Student: A tryptophan sits on a strand of this target, a ferroxidase from Neoptera, right where a minibinder is modeled to dock.

The target sequence is: MKYRLELLRDQLFVASLSRKLSICTGPLYVPAEGIEPVVFEKICSETLESLFEYFEELIDQSPQLKGADITFSDGVLTVALGSNYGTYVINRQTPNKQIWLSSPISGPKRYDLELKNGGYWVYKHDGVSLHNLLQNEISKIVDNVDFKSCAHSVV

The starting binder, our first baseline, is: SIYRINAANQIMIINALQAIRRKGKEEVSDELEMLYELMRSSGTESDLKLADKLFSLDPDSEEFDELIDKLIERAEKRLQEYRELAEQ

This is the structural model for those sequences.
């Protein structure tokens, strides 16, 4: 473990420097391979707005979530499900053209935009979509969860 | 507002630290990379230095757990402060 953590730290320093250099070289050096900023912003906004509305619906309809709180502002969606279930954060990361998820269950993940099928969000390391991760985790808390109904969910 | 964004960053730091502790000796490279980016963007140099110590500690050790707890406590204090500022 200690050896793996030291190797990881070296990789983190290299990755951090790489990103700083990318920012310095301008917007054309894009990790998401040339996705137009306007396209990213539109799909990301639609995604987060749709998730916000769906979580509101779930909270309103679910007795298990009484007292939950949800806020959406400035590209940051915060879903506080209480001390028993924790707080999800889903937010826009414009410089990286990503959505970042912070799950109290599975931790942080960075999602890339895949433009096929009108756009959806994929975690590179396992191929699982943002909405599929949410489906798996939230369905353990409330009944009748269907994140496929959200924008940019991909079936 | 900037204060709501900063509060969300602290929640993300807390969740990342909890995930790192839960995974123990398992692969945590993505969690650590995101933790570093969040701490750097939150503007706290002392937390970065403390987080560096995680790399030298055994994940099963009491010292590792204590450092995680310390980092979480610091993030919780900043979270509370940002929430108060966001309500003004």
């Amino acid at each position: 473990m200690k050896y793996r953590l030291e190797l990881l730290r070296d990789q983190l320093f290299v990755a951090s420097l790489s990103r700083k250099l990318s920012i310095c070289t301008g917007p054309l050096y894009v990790p998401a391979e040339g996705i137009e900023p306007v396209v990213f912003e539109k799909i990301c906004s639609e995604t987060l707005e749709s998730l916000f509305e769906y979580f509101e619906e779930l909270i309103d309809q679910s007795p298990q979530l009484k007292g939950a709180d949800i806020t959406f502002s400035d590209g940051v969606l915060t879903v506080a499900l209480g001390s028993n279930y924790g707080t999800y954060v889903i937010n826009r990361q414009t410089p990286n053209k990503q959505i970042w998820l912070s799950s109290p269950i599975s931790g942080p993940k960075r999602y890339d935009l895949e433009l096929k099928n009108g756009g959806y969000w994929v975690y590179k390391h396992d191929g699982v979509s943002l909405h599929n991760l949410l489906q798996n985790e939230i369905s353990k808390i409330v009944d009748n969860v269907d994140f496929k109904s959200c924008a940019h969910s991909v079936v | 507002s900037i204060y709501r964004i900063n509060a969300a960053n602290q929640i993300m730091i807390i969740n990342a630290l909890q995930a790192i502790r839960r995974k123990g000796k398992e692969e945590v490279s993505d969690e650590l990379e995101m933790l570093y980016e969040l701490m750097r963007s939150s503007g706290t140099e002392s937390d970065l230095k403390l987080a560096d110590k995680l790399f030298s500690l055994d994940p099963d050790s009491e010292e590792f757990d204590e450092l995680i707890d310390k980092l979480i406590e610091r993030a919780e204090k900043r979270l509370q402060e940002y929430r108060e500022l966001a309500e003004q």

What surrounds that tryptophan?

Tutor: Target Trp100 belongs to a site made of strands, loops and a helix, faced by three binder helices. Every structure here is a model, and every effect on binding is an estimate that no experiment has checked.

Student: What does methionine in place of binder Leu32, in helix 2, do?

Tutor: It is predicted to be neutral. Leucine packs against target Leu5 and Leu8, whereas methionine only grazes Leu8. The pose shifts and binder Ser29 and Phe55 lose packing, without evident cost. The baseline stays.

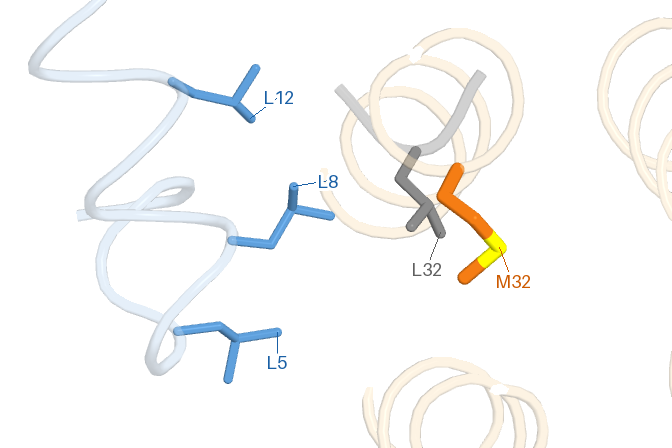
Methionine in place of Leu32 near target Leu5, Leu8 and Leu12, with the old side chain gray, the new orange and target residues blue. In every panel, a dashed line is a polar contact in that particular model; the text counts only contacts that most of the models share.

Student: And aspartate in place of Glu31, next door?

Tutor: Predicted affinity hardly moves. Both acids rest against target Pro108, so the shorter one seems sufficient, but it is not adopted.

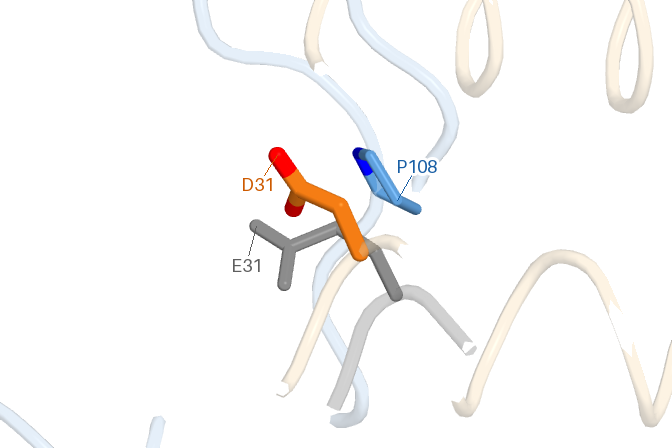
Aspartate in place of Glu31, beside target Pro108.

Student: What about glutamate in place of both Lys25 and Ser29, with glutamine in place of Met34?

Tutor: Together they are predicted to be neutral, and are not kept. Loop residue 25 loosens from target Met1, while residue 29 still meets target Leu8. Met34 lies against target Trp100, Pro108, Lys109 and Arg110; glutamine retains only Pro108. Binder Glu37 replaces Asp30 in a salt bridge to Arg110, which may cushion the losses.

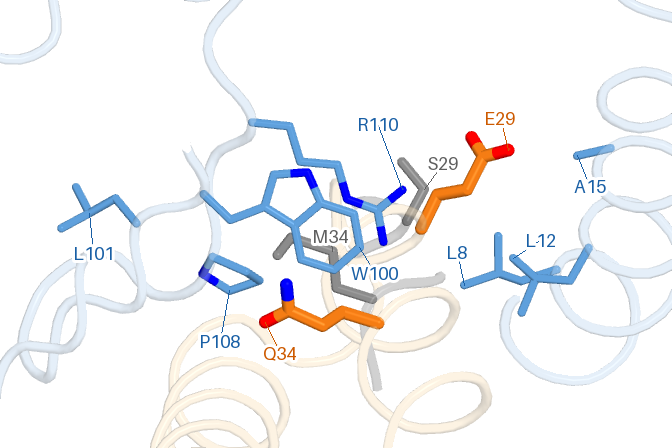
Glutamine in place of Met34 and glutamate in place of Ser29, with target Leu8, Trp100, Pro108 and Arg110.

Student: How does glutamate in place of Arg22, in helix 1, fare?

Tutor: It is predicted to destabilize the complex. Arginine hydrogen-bonds to the backbone of target Pro104 and Ile105, while glutamate finds no lasting partner. Backbone carbonyls need a donor, which probably explains why an acid cannot substitute. Arg22 stays.

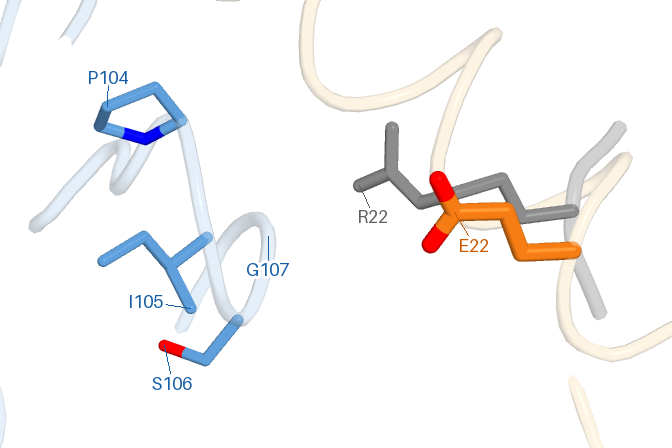
Glutamate in place of Arg22, by target Pro104 and Ile105.

Student: Suppose we put valine in place of Lys25?

Tutor: The predicted effect is negative, so lysine remains. Packing on target Met1 dwindles, and binder Ser29 leaves target Leu8. Yet the earlier glutamate loosens from Met1 too, so that loss is an incomplete explanation.

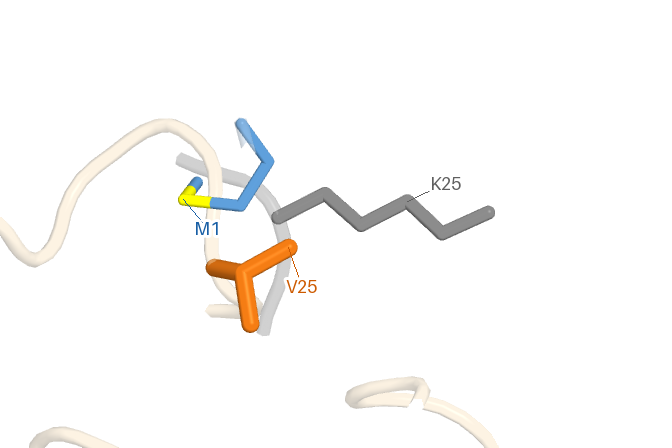
Valine in place of Lys25, near target Met1.

Student: And valine in place of Ala19, in helix 1?

Tutor: Predicted affinity is essentially unchanged. Alanine just brushes target Gly107 and Pro108. Valine packs against Ser106 and Gly107 in that loop, but binder Met34 loses target Lys109. The baseline stands.

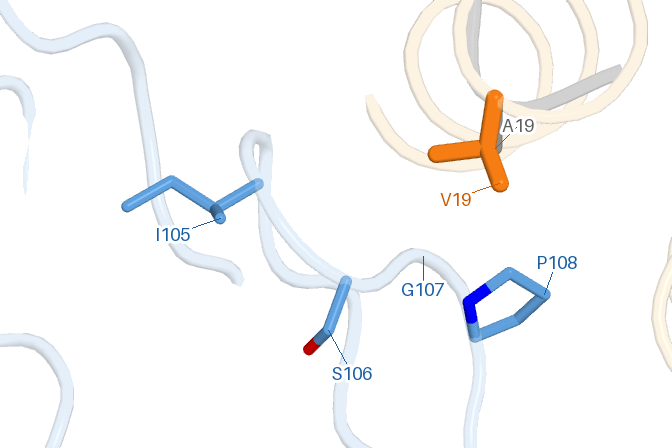
Valine in place of Ala19, facing target Ser106 and Gly107.

Student: The next step combines glutamate in place of Ile11, lysine in place of Ala16 and aspartate in place of Glu31.

Tutor: That is predicted to be strongly deleterious, and is dropped. No reliable docking emerges, so the new contacts are unknown. In helix 1, Ile11 normally covers target Thr87 and Val89, and Ala16 meets target Pro108. Since Asp31 alone is tolerated, burying charge at 11 or 16 is a plausible cause.

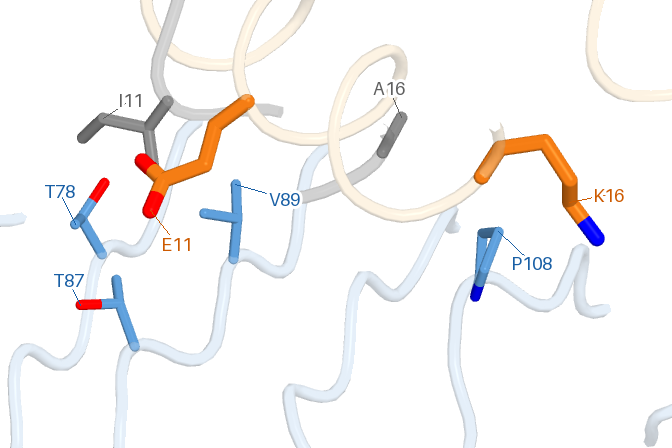
Glutamate in place of Ile11 and lysine in place of Ala16, with target Thr87, Val89 and Pro108.

Student: What happens with serine in place of Glu33, in helix 2?

Tutor: The mutation is predicted to be neutral and is not retained. It gives up packing on target Leu12 and a salt bridge to target Arg110. Binder Asp30 also loses its bridge, but Glu37 forms one, suggesting these acids can cover for each other.

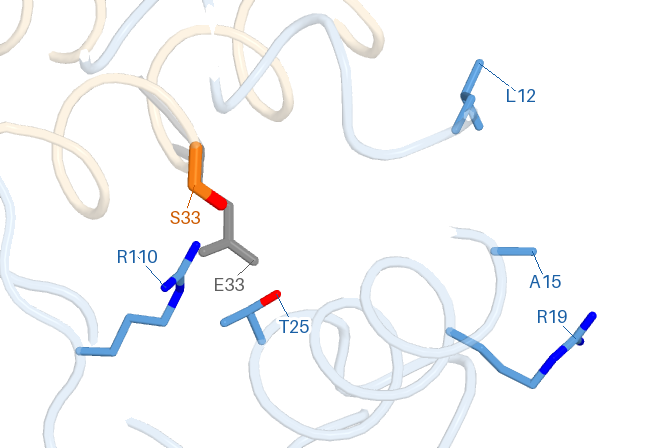
Serine in place of Glu33, near target Leu12 and Arg110.

Student: And tryptophan in place of Met12, in helix 1?

Tutor: Predicted affinity is far lower. Methionine sits against target Val89, Trp100 and Ser102. Tryptophan keeps those, adds Leu101 and Pro108, and hydrogen-bonds to Asn91. However, the pose shifts, and binder Ser29, Leu32 and Phe55 lose contacts with the target helix. The ring is probably too bulky, and we discard it.

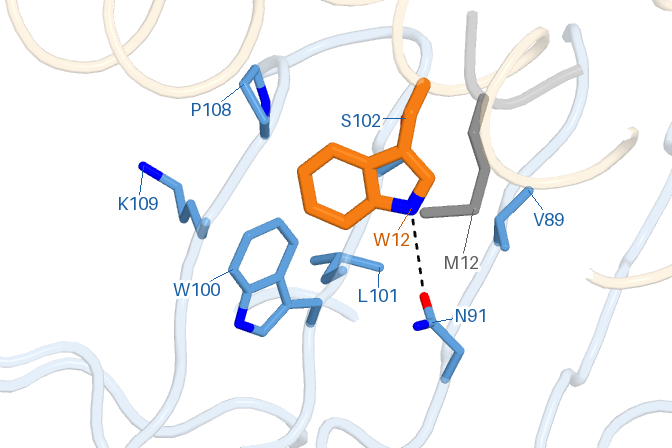
Tryptophan in place of Met12, among target Val89, Asn91, Trp100 and Ser102.

Student: What about tyrosine in place of Ala19?

Tutor: This is predicted to stabilize the complex, and becomes the baseline. Tyrosine packs on target Ser106 and Gly107, although binder Ser29 and Leu32 release target Leu8. Valine reaches the same loop residues, so the difference may be how broadly a flat ring covers the backbone at glycine.

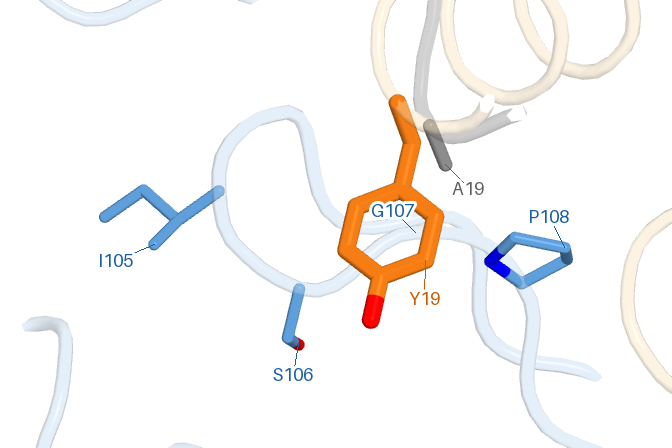
Tyrosine in place of Ala19, against target Ser106 and Gly107.

Student: Now proline in place of Glu31, alanine in place of Leu38 and tyrosine in place of Phe55?

Tutor: The combination is predicted to be deleterious, so the baseline holds. Proline still meets target Pro108, but residue 38 in helix 2 loses target Trp100, as does binder Met12. In helix 3, residue 55 loses target Leu5. Uncovering Trp100 may matter, though no single mutation can be blamed.

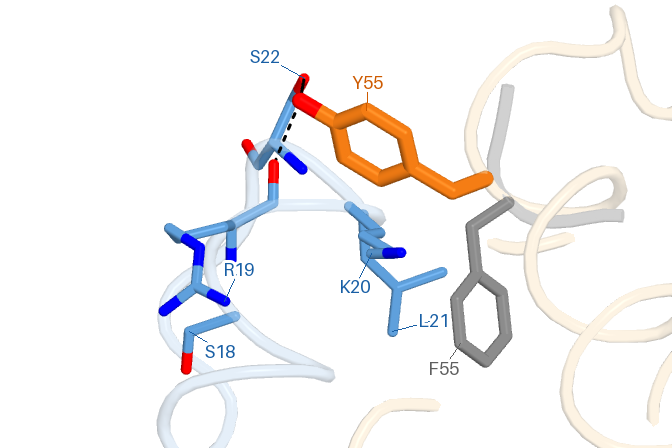
Tyrosine in place of Phe55, with the old binder overlaid on the new pose, near target Ser18 to Ser22.

Student: And glutamate in place of Asp30, in helix 2?

Tutor: No real change in affinity is predicted, and aspartate stays. The longer acid keeps the salt bridge to target Arg110, trading a hydrogen bond with target Tyr123 for one with His125, on which it also packs.

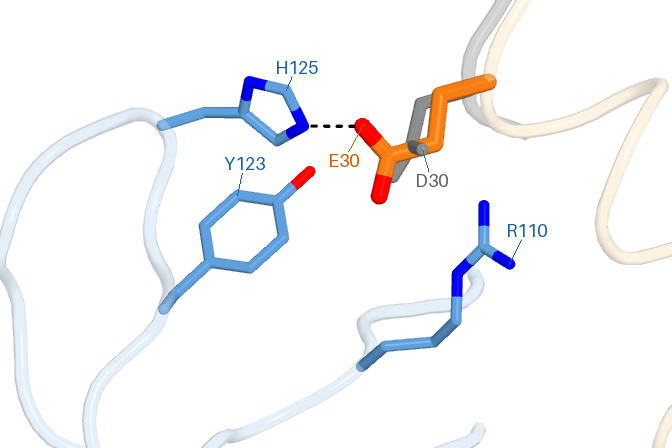
Glutamate in place of Asp30, with target Arg110, Tyr123 and His125.

Student: What if that glutamate comes with glutamine in place of Met12 and glycine in place of Ser42?

Tutor: The predicted effect is positive, and all three enter the baseline. Gln12 keeps target Val89 and Ser102 but leaves Trp100. Glu30 engages target His125, here without the Arg110 bridge. Residue 42, in helix 2, has no consistent target contact either way. These contacts don't explain the gain, and only Glu30 has been examined alone.

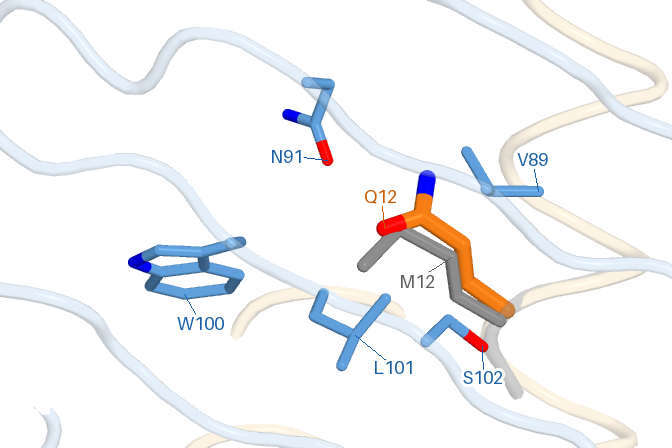
Glutamine in place of Met12, near target Val89, Trp100 and Ser102.

Student: How about glycine in place of Lys25?

Tutor: It is predicted to be neutral. Lysine has no stable target partner in this baseline. Glycine's backbone hydrogen-bonds to target Arg4, and binder Phe55 gains contacts with target Glu6 and Leu8, but the mutation is not carried forward.

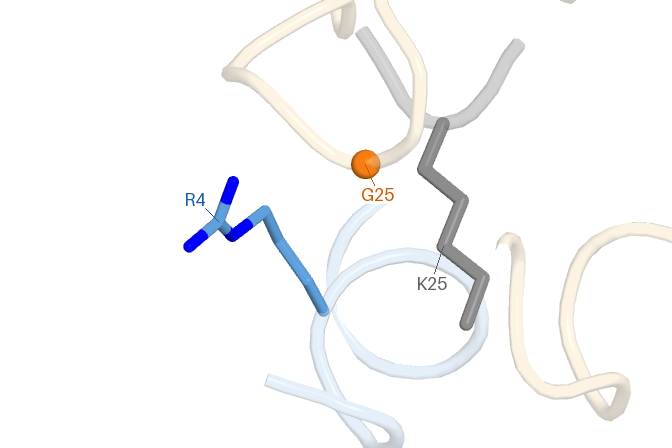
Glycine in place of Lys25, beside target Arg4.

Student: And phenylalanine in place of Leu38?

Tutor: Predicted affinity is higher, making this the new baseline. Leucine touches only target Trp100, while phenylalanine spans Trp100 and Pro108, both good partners for an aromatic ring. Binder Gln12 also gains a hydrogen bond to target Asn91, and binder Asn15 packs on target Ser103, suggesting snugger seating.

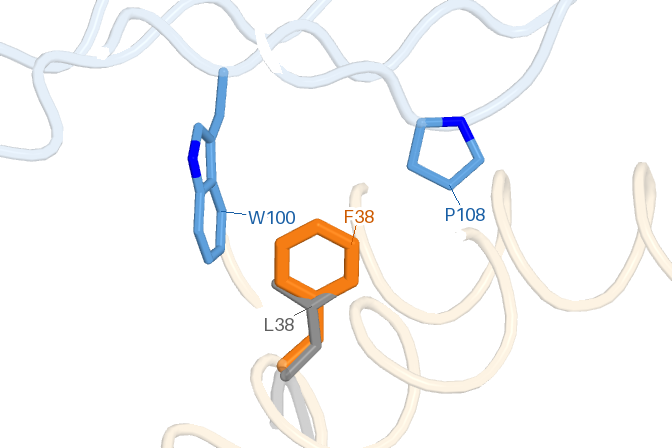
Phenylalanine in place of Leu38, with the old binder overlaid on the new pose, by target Trp100 and Pro108.

Student: What does glutamine in place of Ile11 do?

Tutor: Its predicted effect is negligible, so isoleucine stays. Glutamine preserves the packing on target Thr87 and Val89, and binder Asn15 adds a hydrogen bond to the backbone of target Ser102. An uncharged polar side chain apparently fits here.

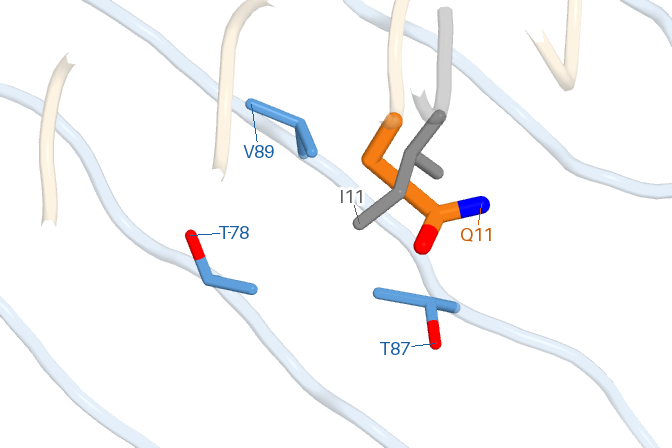
Glutamine in place of Ile11, over target Thr87 and Val89.

Student: Which design comes out best overall?

Tutor: The one carrying Gln12, Tyr19, Glu30, Phe38 and Gly42. Its modeled interface is confident, and its predicted affinity is far higher than at the start.

Its sequence is: SIYRINAANQIQIINALQYIRRKGKEEVSEELEMLYEFMRSGGTESDLKLADKLFSLDPDSEEFDELIDKLIERAEKRLQEYRELAEQ

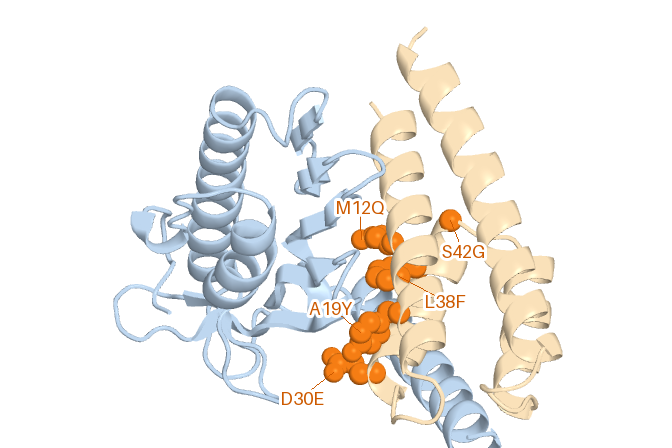
The final complex, with the target pale blue, the binder pale orange and side chains differing from the start as orange spheres.

Student: So what does this target want from a binder?

Tutor: The predictions favor aromatic rings at binder 38, against target Trp100 and Pro108, and at binder 19, over target Ser106 and Gly107. They favor arginine at 22, donating hydrogen bonds to the target's loop backbone. Uncharged, medium-sized side chains suit 11 and 12, over target Val89, while binder Asn15 hydrogen-bonds to target Thr87 and Ser102.

Binder acids at 30 and 33 pair with target Arg110, and binder Met34 and Phe55 add packing, though 33 and 34 tolerate some change. The models argue against tryptophan at 12, glutamate at 22 and valine at 25. More tentatively, because the mutations come in groups, they discourage introducing charges at 11 and 16 or shrinking 38.